Engineer: The target is bacterial ribosome-binding factor A: MRSKRLERVSDVMIAEISRILLRKVKDPRVRYVTVTDVEISKDLKSATVFFSVFDDKLDKEDVLSGLNHAAGFIHKELFHALDIRTIPSLSFKIDPSIEYGAHIQKLLNTIQEGKKEDEKGEP

The starting antibody Fv, numbered sequentially along each chain: VH: QVQLVQSGAEVKKPGSSVKVSCKASGGIFAVFIISWVRQAPGQGLEWMGGIIPIQGIANYAQKFQGRVTITADESTSTAYMELSSLRSEDTAVYYCARRIRRIRQPVKDYWGRGTLVTVSS VL: DIQMTQSPSTLSASVGDRVTITCRASEGISISVAWYQQKPGKAPKLLIYKDSILQSGVPSRFSGSRSGTEFTLTISSLQPDDFATYYCQQENYFSWTFGGGTKVEIK

In silico complex, binder last:
């Protein structure tokens, strides 16, 4: 059961991690990731970032490797974006409750084209 | 407490456009999908499209592709649905809805009260 | 778009009856189905999600099941409050499709 304070921090983390992944991370393995939840430990030292992948053809283990490779960068960017003293360490896990269908390929094409136009930032 | 507050009823002429708003309060706006569903008098529910606000990209039902535009404004926590080239058969109640899923928690399902759009000469 | 074909469109029943409503998906979907109840002039109310999970506050006389692409809502003993229209919905995270609805009326 999640406290109201932890839920508020989780909500902010979902939004900021999503922005970082969309706008600042260039690793192609994480291009189509949707952050669906963040679950923070009671001691505030760790957070599990749950995600889903838009494209059912992507190897989910490759996506997870890309997220883990980007974890240090994401953590650093959260430090700049959030007004809290310490940022929980991040681990990533595929969201088992989110279903993924073939029509999502249309969304992937649109996002990919938009991301190409916004590729001025560097991870 | 989460609420979805929709703009008021509208009367429109054929060939015009309508833009319905849905302001979300309570809870986070940016990361959970907002869907638009309409219901003509005496008819069933019809999903039109939805958007995850932070992504800025909407997914549309095939029937409405080309006539509907769904957008979201994070600064005002408001989603919009614009339907163009209105016909009399577009007379309906238009709902916004939001389903919030959290790991190891029950689903939370929120609906606006609906916006009646009447298309007549 | 996935189509959801719901049957019957109208059902006449008495209090105490066992009521069964069926939806069939147009293709083998990897997602689950939700069930909604709607009364006149009101927004739809979620009853069941993920095929068979009851929403908080929904009476246990409601149940849901699936077999392949066929999904079923059952009301084990119809109560006066249950006369309403019911919709199935495929619940893809990014898109929805509703069945055509089943109006449950007093016999």
């Amino acid at each position: 059961m999640r406290s109201k304070r932890l839920e508020r921090v989780s909500d902010v983390m979902i939004a900021e991690i999503s922005r970082i992944l969309l706008r600042k991370v260039k690793d192609p393995r994480v291009r189509y990731v949707t952050v669906t939840d963040v679950e923070i430990s009671k001691d505030l030292k760790s957070a599990t970032v749950f995600f889903s992948v838009f494209d059912d053809k992507l190897d989910k283990e490759d996506v997870l490797s890309g997220l883990n490779h980007a974890a240090g960068f994401i953590h650093k960017e959260l430090f700049h974006a959030l007004d809290i003293r310490t940022i929980p360490s991040l681990s990533f896990k595929i969201d088992p409750s989110i279903e993924y269908g073939a029509h999502i390929q249309k969304l992937l094409n649109t996002i990919q084209e938009g991301k190409k136009e916004d590729e001025k930032g560097e991870p | 407490q989460v609420q979805l507050v929709q703009s008021g009823a509208e009367v429109k002429k054929p060939g015009s456009s309508v833009k319905v708003s849905c302001k979300a309060s309570g809870g986070i706006f940016a990361v959970f999908i907002i869907s638009w569903v309409r219901q003509a008098p005496g008819q069933g529910l019809e999903w039109m499209g939805g958007i995850i606000p932070i992504q800025g990209i909407a997914n549309y039902a095939q029937k409405f592709q080309g006539r509907v535009t769904i957008t979201a404004d994070e600064s005002t926590s408001t989603a919009y649905m614009e339907l163009s080239s209105l016909r009399s058969e577009d007379t309906a109640v238009y709902y916004c809805a939001r389903r919030i899923r959290r790991i190891r928690q029950p689903v939370k399902d929120y609906w606006g009260r609906g916006t009646l759009v009447t298309v007549s000469s | 778009d996935i189509q959801m074909t719901q049957s019957p469109s109208t059902l006449s029943a008495s209090v105490g009856d066992r009521v069964t409503i069926t939806c069939r998906a147009s293709e083998g979907i990897s997602i689950s189905v939700a069930w909604y109840q709607q009364k006149p002039g009101k927004a739809p109310k979620l009853l069941i999600y993920k095929d068979s999970i009851l929403q908080s506050g929904v009476p246990s006389r409601f149940s849901g099941s699936r077999s392949g692409t066929e999904f079923t809502l059952t009301i084990s003993s119809l109560q006066p409050d249950d006369f309403a229209t019911y919709y199935c919905q495929q619940e893809n995270y990014f898109s929805w499709t509703f069945g055509g609805g089943t109006k449950v009326e007093i016999k």

Analyst: Both the complexes and the binding outcomes are computed predictions, not measurements.

Engineer: Is binding better after VH I28M+R102T+I103V with VL S32R, or not?

Analyst: Not. It's predicted to be far worse. In CDR-H3, R102 pairs with the target's acidic E7, D11 and D37, and I103 lies against target D37 and F50. Threonine gives up that charge, a plausible cause, but the design has no reliable pose to check.

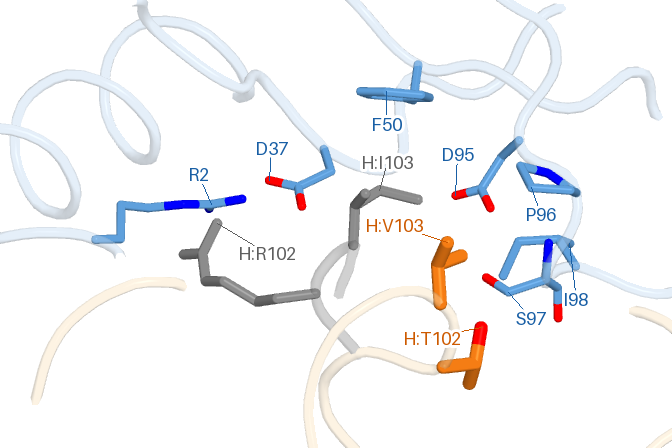
VH I103V+R102T overlaid on the earlier pose near target D37 and F50, with old side chains gray, new ones orange and target residues blue. Each close-up shows one of several predicted models, with close polar atoms joined by dashes; the text counts only contacts that most of the models share.

Engineer: True or false: VH A58T with VL S95G binds less tightly than the start.

Analyst: False; it's predicted to bind more tightly, and becomes the reference. These CDR-H2 and CDR-L3 positions go from grazing the target to no stable contact. The pose shifts, bringing VL Y93 against target F54, so the benefit may be indirect.

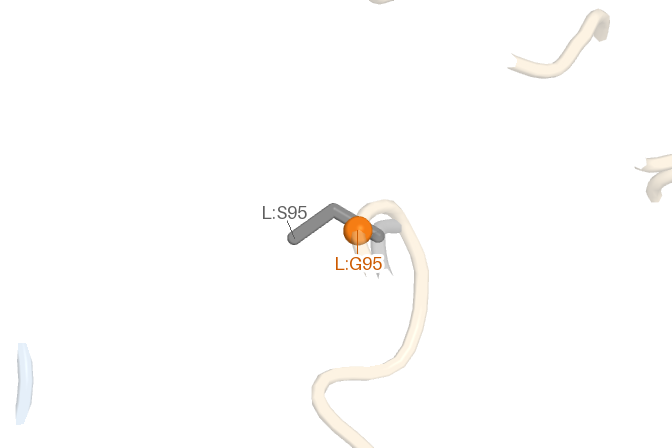
VL S95G, with no target residue close enough to draw.

Engineer: Could VH I54E cost the binder some grip?

Analyst: Yes, the modelled grip loosens sharply. This CDR-H2 isoleucine rests on the target helix at A15, S18 and R19. Glutamate keeps only S18 and picks up L22, while VH Q55 loses its hydrogen bond to target T34. The spot seems to prefer a nonpolar side chain, despite the nearby arginine.

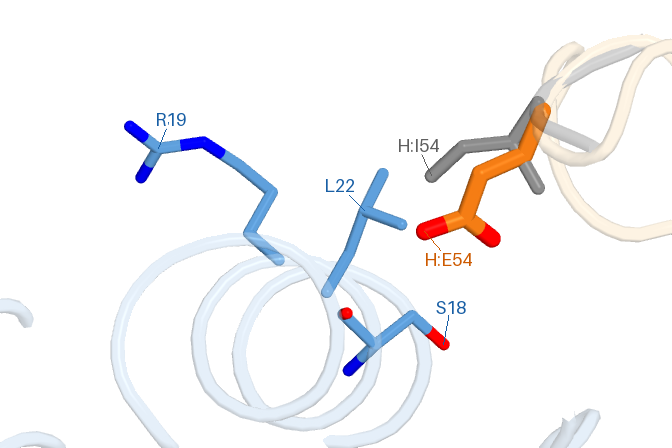
VH I54E beside target S18, R19 and L22.

Engineer: Is binding preserved with VH A30K+R101V?

Analyst: No, it's predicted to be greatly reduced. CDR-H3's R101 hydrogen-bonds to target S97 and leans on I98; valine, short and nonpolar, only brushes the surface. K30 in CDR-H1 finds no partner. Either swap could contribute.

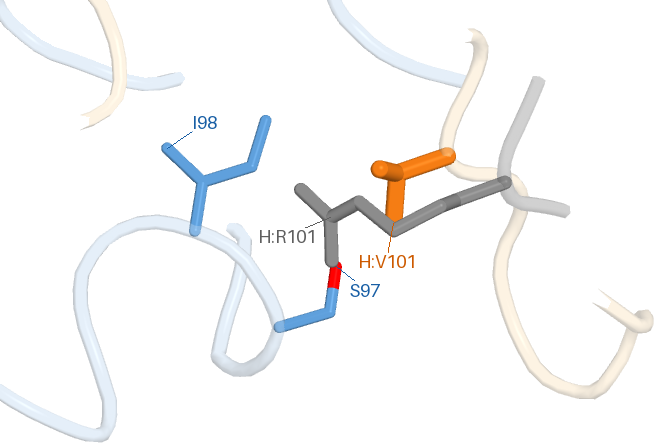
VH R101V near target S97 and I98.

Engineer: What happens with VH Q55L+R102Q+R104N and VL S30L?

Analyst: Binding likely goes far down, and no dependable pose emerges. Leucine can't make Q55's side-chain hydrogen bonds to target V33 and T34, and neutral replacements can't form the arginines' salt bridges to target E7, D11 and E39. The blame can't be divided.

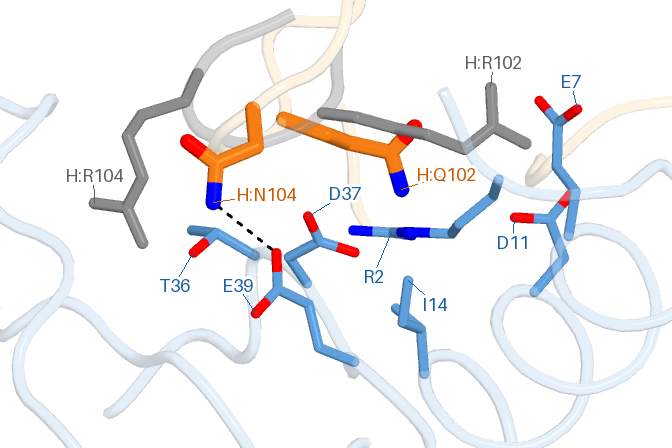
VH R102Q+R104N near target E7, D11 and E39.

Engineer: Does VH F32Y+I54Y with VL S30D+Y93W improve binding?

Analyst: No, the prediction is far worse. Like glutamate, VH Y54 trades target A15 and R19 for L22, and VH Q55 comes off T34. VL D30 loses its hold on target Y100, and VL W93 leaves T36 and F54. The larger rings may fit poorly.

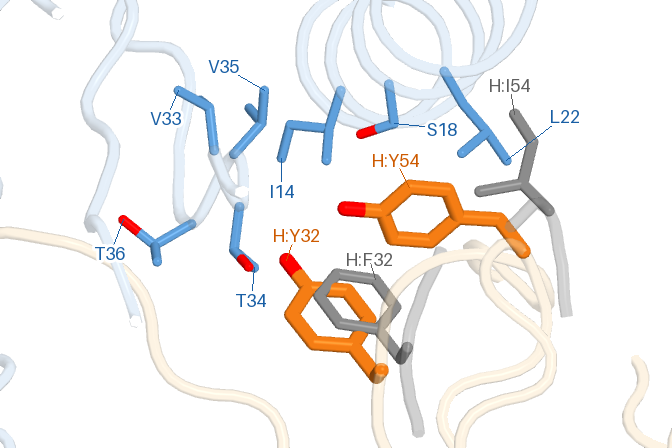
VH I54Y+F32Y near target I14, S18 and L22.

Engineer: True or false: VH A30Y+V31H+F32W with VL G28T weakens binding.

Analyst: True, it's predicted to bind less tightly. The enlarged CDR-H1 gains contacts: Y30 with target A15 and R19, H31 with V35's backbone, W32 with D11. But VH I54 slips off target A15 and VH Q55 off T34, which may outweigh those gains.

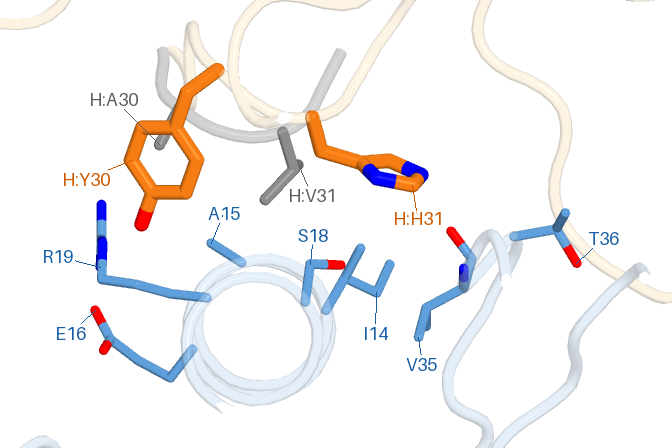
VH V31H+A30Y near target A15, R19 and V35.

Engineer: Could VH I28R+Q55E+R102H+R104K loosen the grip?

Analyst: Yes, drastically in the prediction, with no trustworthy pose. Charges replace I28, which rests on target D11 and V12, and the hydrogen-bonding Q55. Mostly neutral histidine probably can't sustain R102's salt bridges. Every design replacing R102 so far fares badly, though always alongside other swaps.

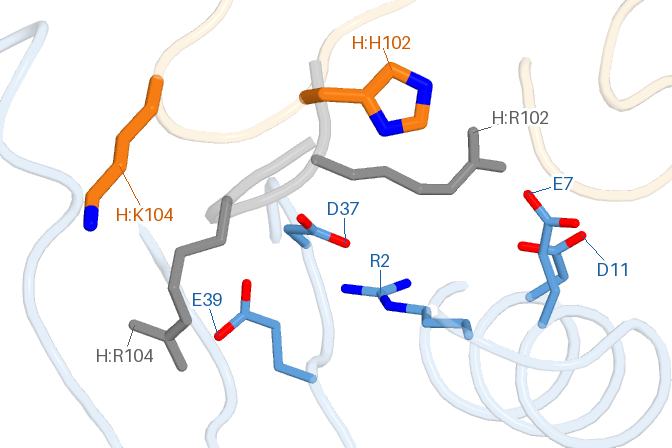
VH R102H+R104K near target E7, D11 and E39.

Engineer: Does binding survive VH I57L?

Analyst: It's preserved and improved in the model, giving a new reference. In CDR-H2, isoleucine has no lasting contact, whereas leucine meets target F54. Branching farther from the backbone probably helps it reach that ring.

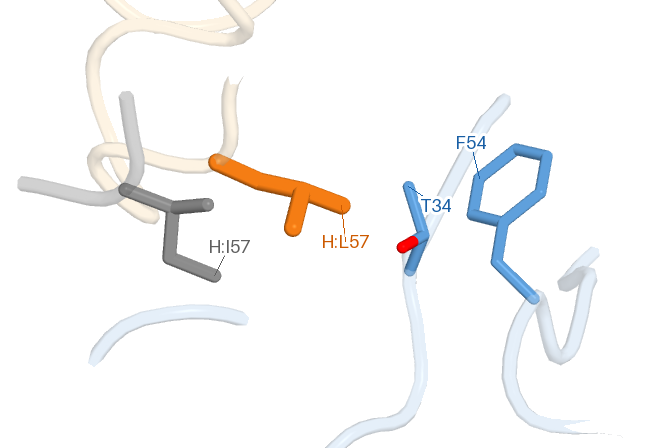
VH I57L near target T34 and F54.

Engineer: What does VH V31I+F32D+R104N+Q105R do to binding?

Analyst: It likely goes up, and this becomes the reference. In CDR-H3, position 105 goes from touching target M1 to salt bridges with E7, D11 and D37, while N104 holds target E39 by a hydrogen bond in place of a salt bridge. In CDR-H1, I31 adds target D11 to I14 and A15, as position 32 lets go of D11. The better-placed charge plausibly helps, but no swap is isolated.

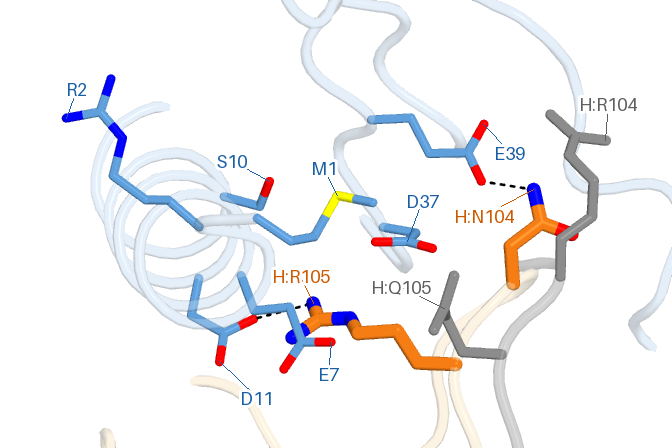
VH Q105R+R104N near target E7, D11, D37 and E39.

Engineer: Is binding better after VH I31V+I54K+N104W with VL Y93F?

Analyst: No, it's predicted to be far worse, with no settled pose. Lysine puts a positive charge where I54 meets target R19, tryptophan replaces the amide bonding to target E39, and CDR-L3's Y93 loses its hydroxyl. Any of these might matter.

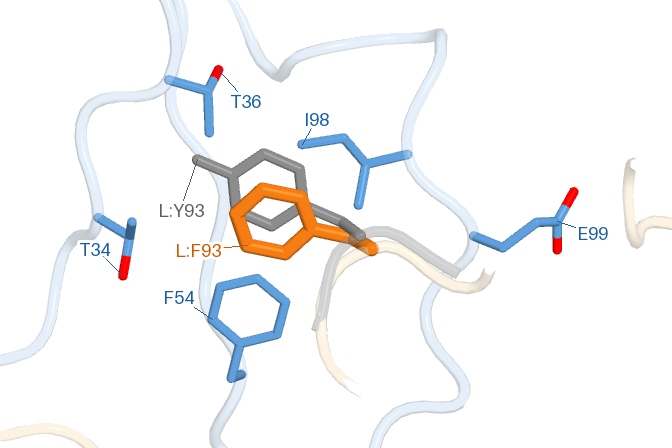
VL Y93F overlaid on the earlier pose near target T36, F54 and I98.

Engineer: True or false: VH R105H with VL Y93D binds less tightly than the reference.

Analyst: True, much less tightly by prediction. Histidine abandons the acidic cluster for target R2. Aspartate barely reaches target I98, where tyrosine covers T36, F54 and I98. Losing both charge pairing and aromatic packing probably explains it.

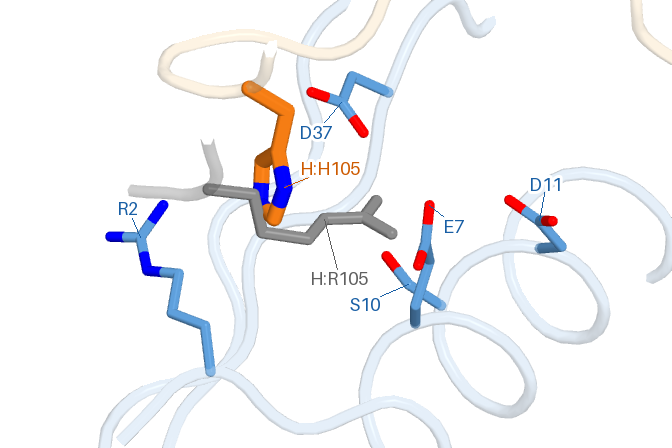
VH R105H near target R2, E7, D11 and D37.

Engineer: Could VH I31K+I103W+N104H with VL N92Q cost some grip?

Analyst: Yes, the computed grip loosens greatly. W103 extends to target P96 and S97, and H104 keeps the bond to E39. But K31 loses target D11 and A15, and VH Q55 loses its bonds to V33 and T34. Added bulk may push the binder out of register.

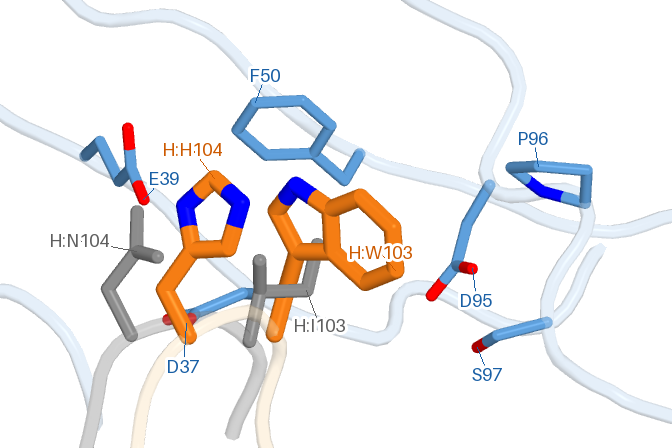
VH I103W+N104H near target E39, F50, P96 and S97.

Engineer: Is binding preserved with VH N59Y+R101L?

Analyst: No, it's expected to drop steeply. Leucine forfeits R101's salt bridge to target D95 and hydrogen bond to S97, while Y59 in CDR-H2 holds nothing. Together with the valine design, this suggests position 101 needs a long, polar side chain.

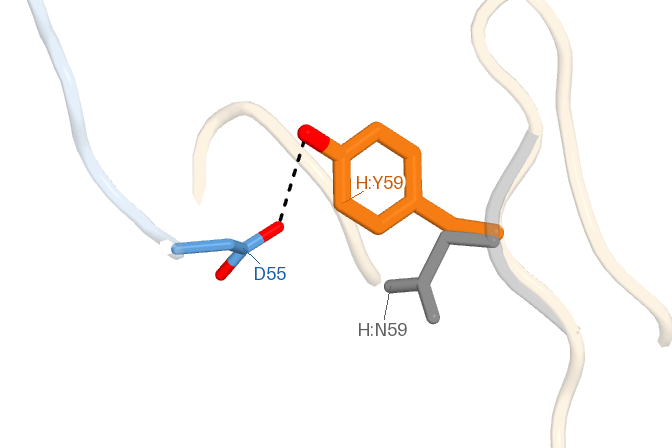
VH N59Y near target D55.

Engineer: What happens with VH I52L+I100Q+V107Y and VL F94L?

Analyst: Binding likely goes up, making this the reference. The swapped residues hardly engage the target, and VL L94 even gives up target F54. In the shifted pose, VH N104 settles against target E39 and VL Y93 against T34. The contacts don't clearly explain the gain.

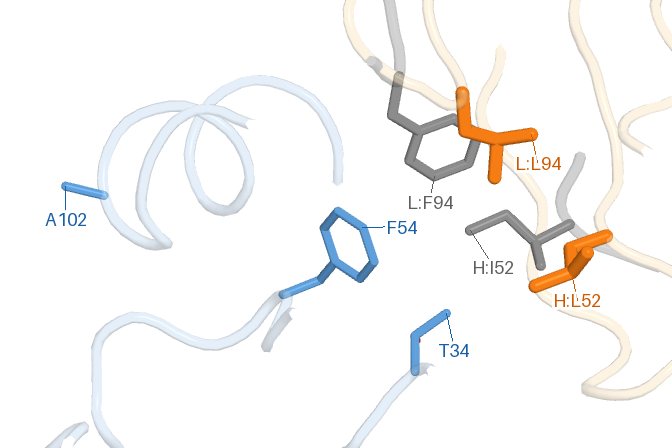
VL F94L and VH I52L near target T34 and F54.

Engineer: Is binding better after VH D109E, or not?

Analyst: Not better; it's predicted to be about unchanged, so the reference stays. Neither acid at this CDR-H3 position makes lasting target contact.

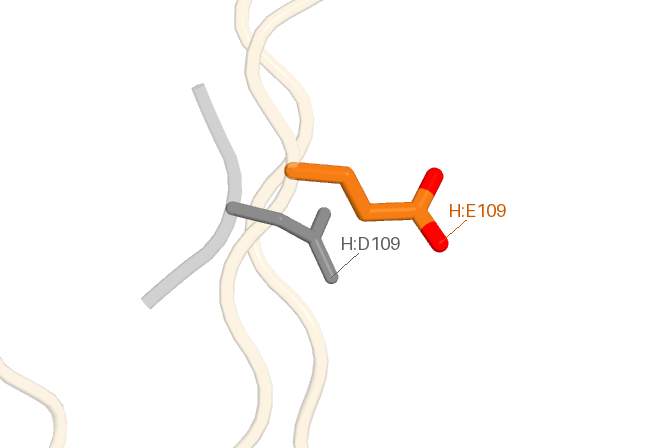
VH D109E, with no target residue within drawing range.

Engineer: True or false: VH Q55N+K108R weakens binding.

Analyst: False; predicted binding is roughly equal, and the reference stands. The shorter amide loses target V33's backbone but keeps the hydrogen bond to T34, which may suffice. Position 108 in CDR-H3 has no stable contact either way.

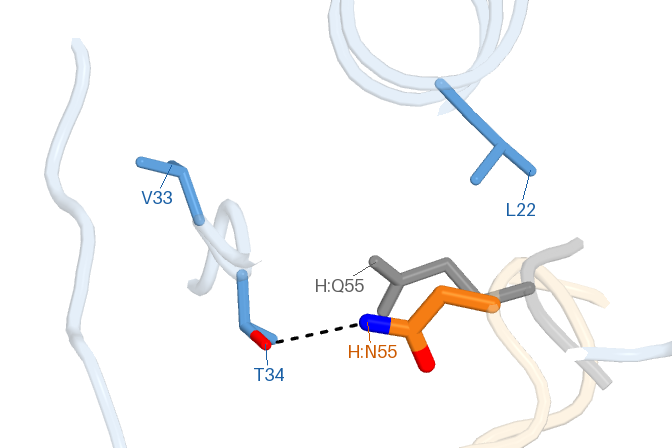
VH Q55N near target V33 and T34.

Engineer: Which design is best overall?

Analyst: The one carrying VH V31I+F32D+I52L+I57L+A58T+I100Q+R104N+Q105R+V107Y and VL F94L+S95G. It's predicted to bind far better than the start, with a confidently modelled interface: VH: QVQLVQSGAEVKKPGSSVKVSCKASGGIFAIDIISWVRQAPGQGLEWMGGILPIQGLTNYAQKFQGRVTITADESTSTAYMELSSLRSEDTAVYYCARRQRRINRPYKDYWGRGTLVTVSS VL: DIQMTQSPSTLSASVGDRVTITCRASEGISISVAWYQQKPGKAPKLLIYKDSILQSGVPSRFSGSRSGTEFTLTISSLQPDDFATYYCQQENYLGWTFGGGTKVEIK

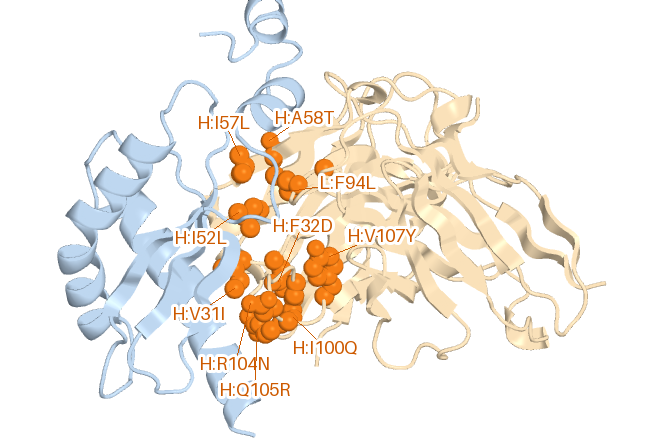
The final complex, with the target pale blue, the binder pale orange and side chains that differ from the start as orange spheres.

Engineer: What does this target want from a binder?

Analyst: The predictions favor arginines at VH 102 and 105 facing the acidic patch around target E7 and D11, and at VH 101 reaching target S97. They favor aliphatic side chains at VH 28, 31 and 54 along the target helix from D11 to R19, at VH 57 against target F54, and at VH 103 over target F50. Amides suit VH 55, bonding to target T34, and VH 104, bonding to target E39. Tyrosine at VL 93 spans target T34, T36, F54 and I98.

They disfavor charge or a large ring at VH 54, removing those three arginines, and bulk that pulls VH 55 off target T34. Most of this comes from combined swaps; the firmest single-position evidence is for keeping isoleucine over glutamate at VH 54 and choosing leucine at VH 57.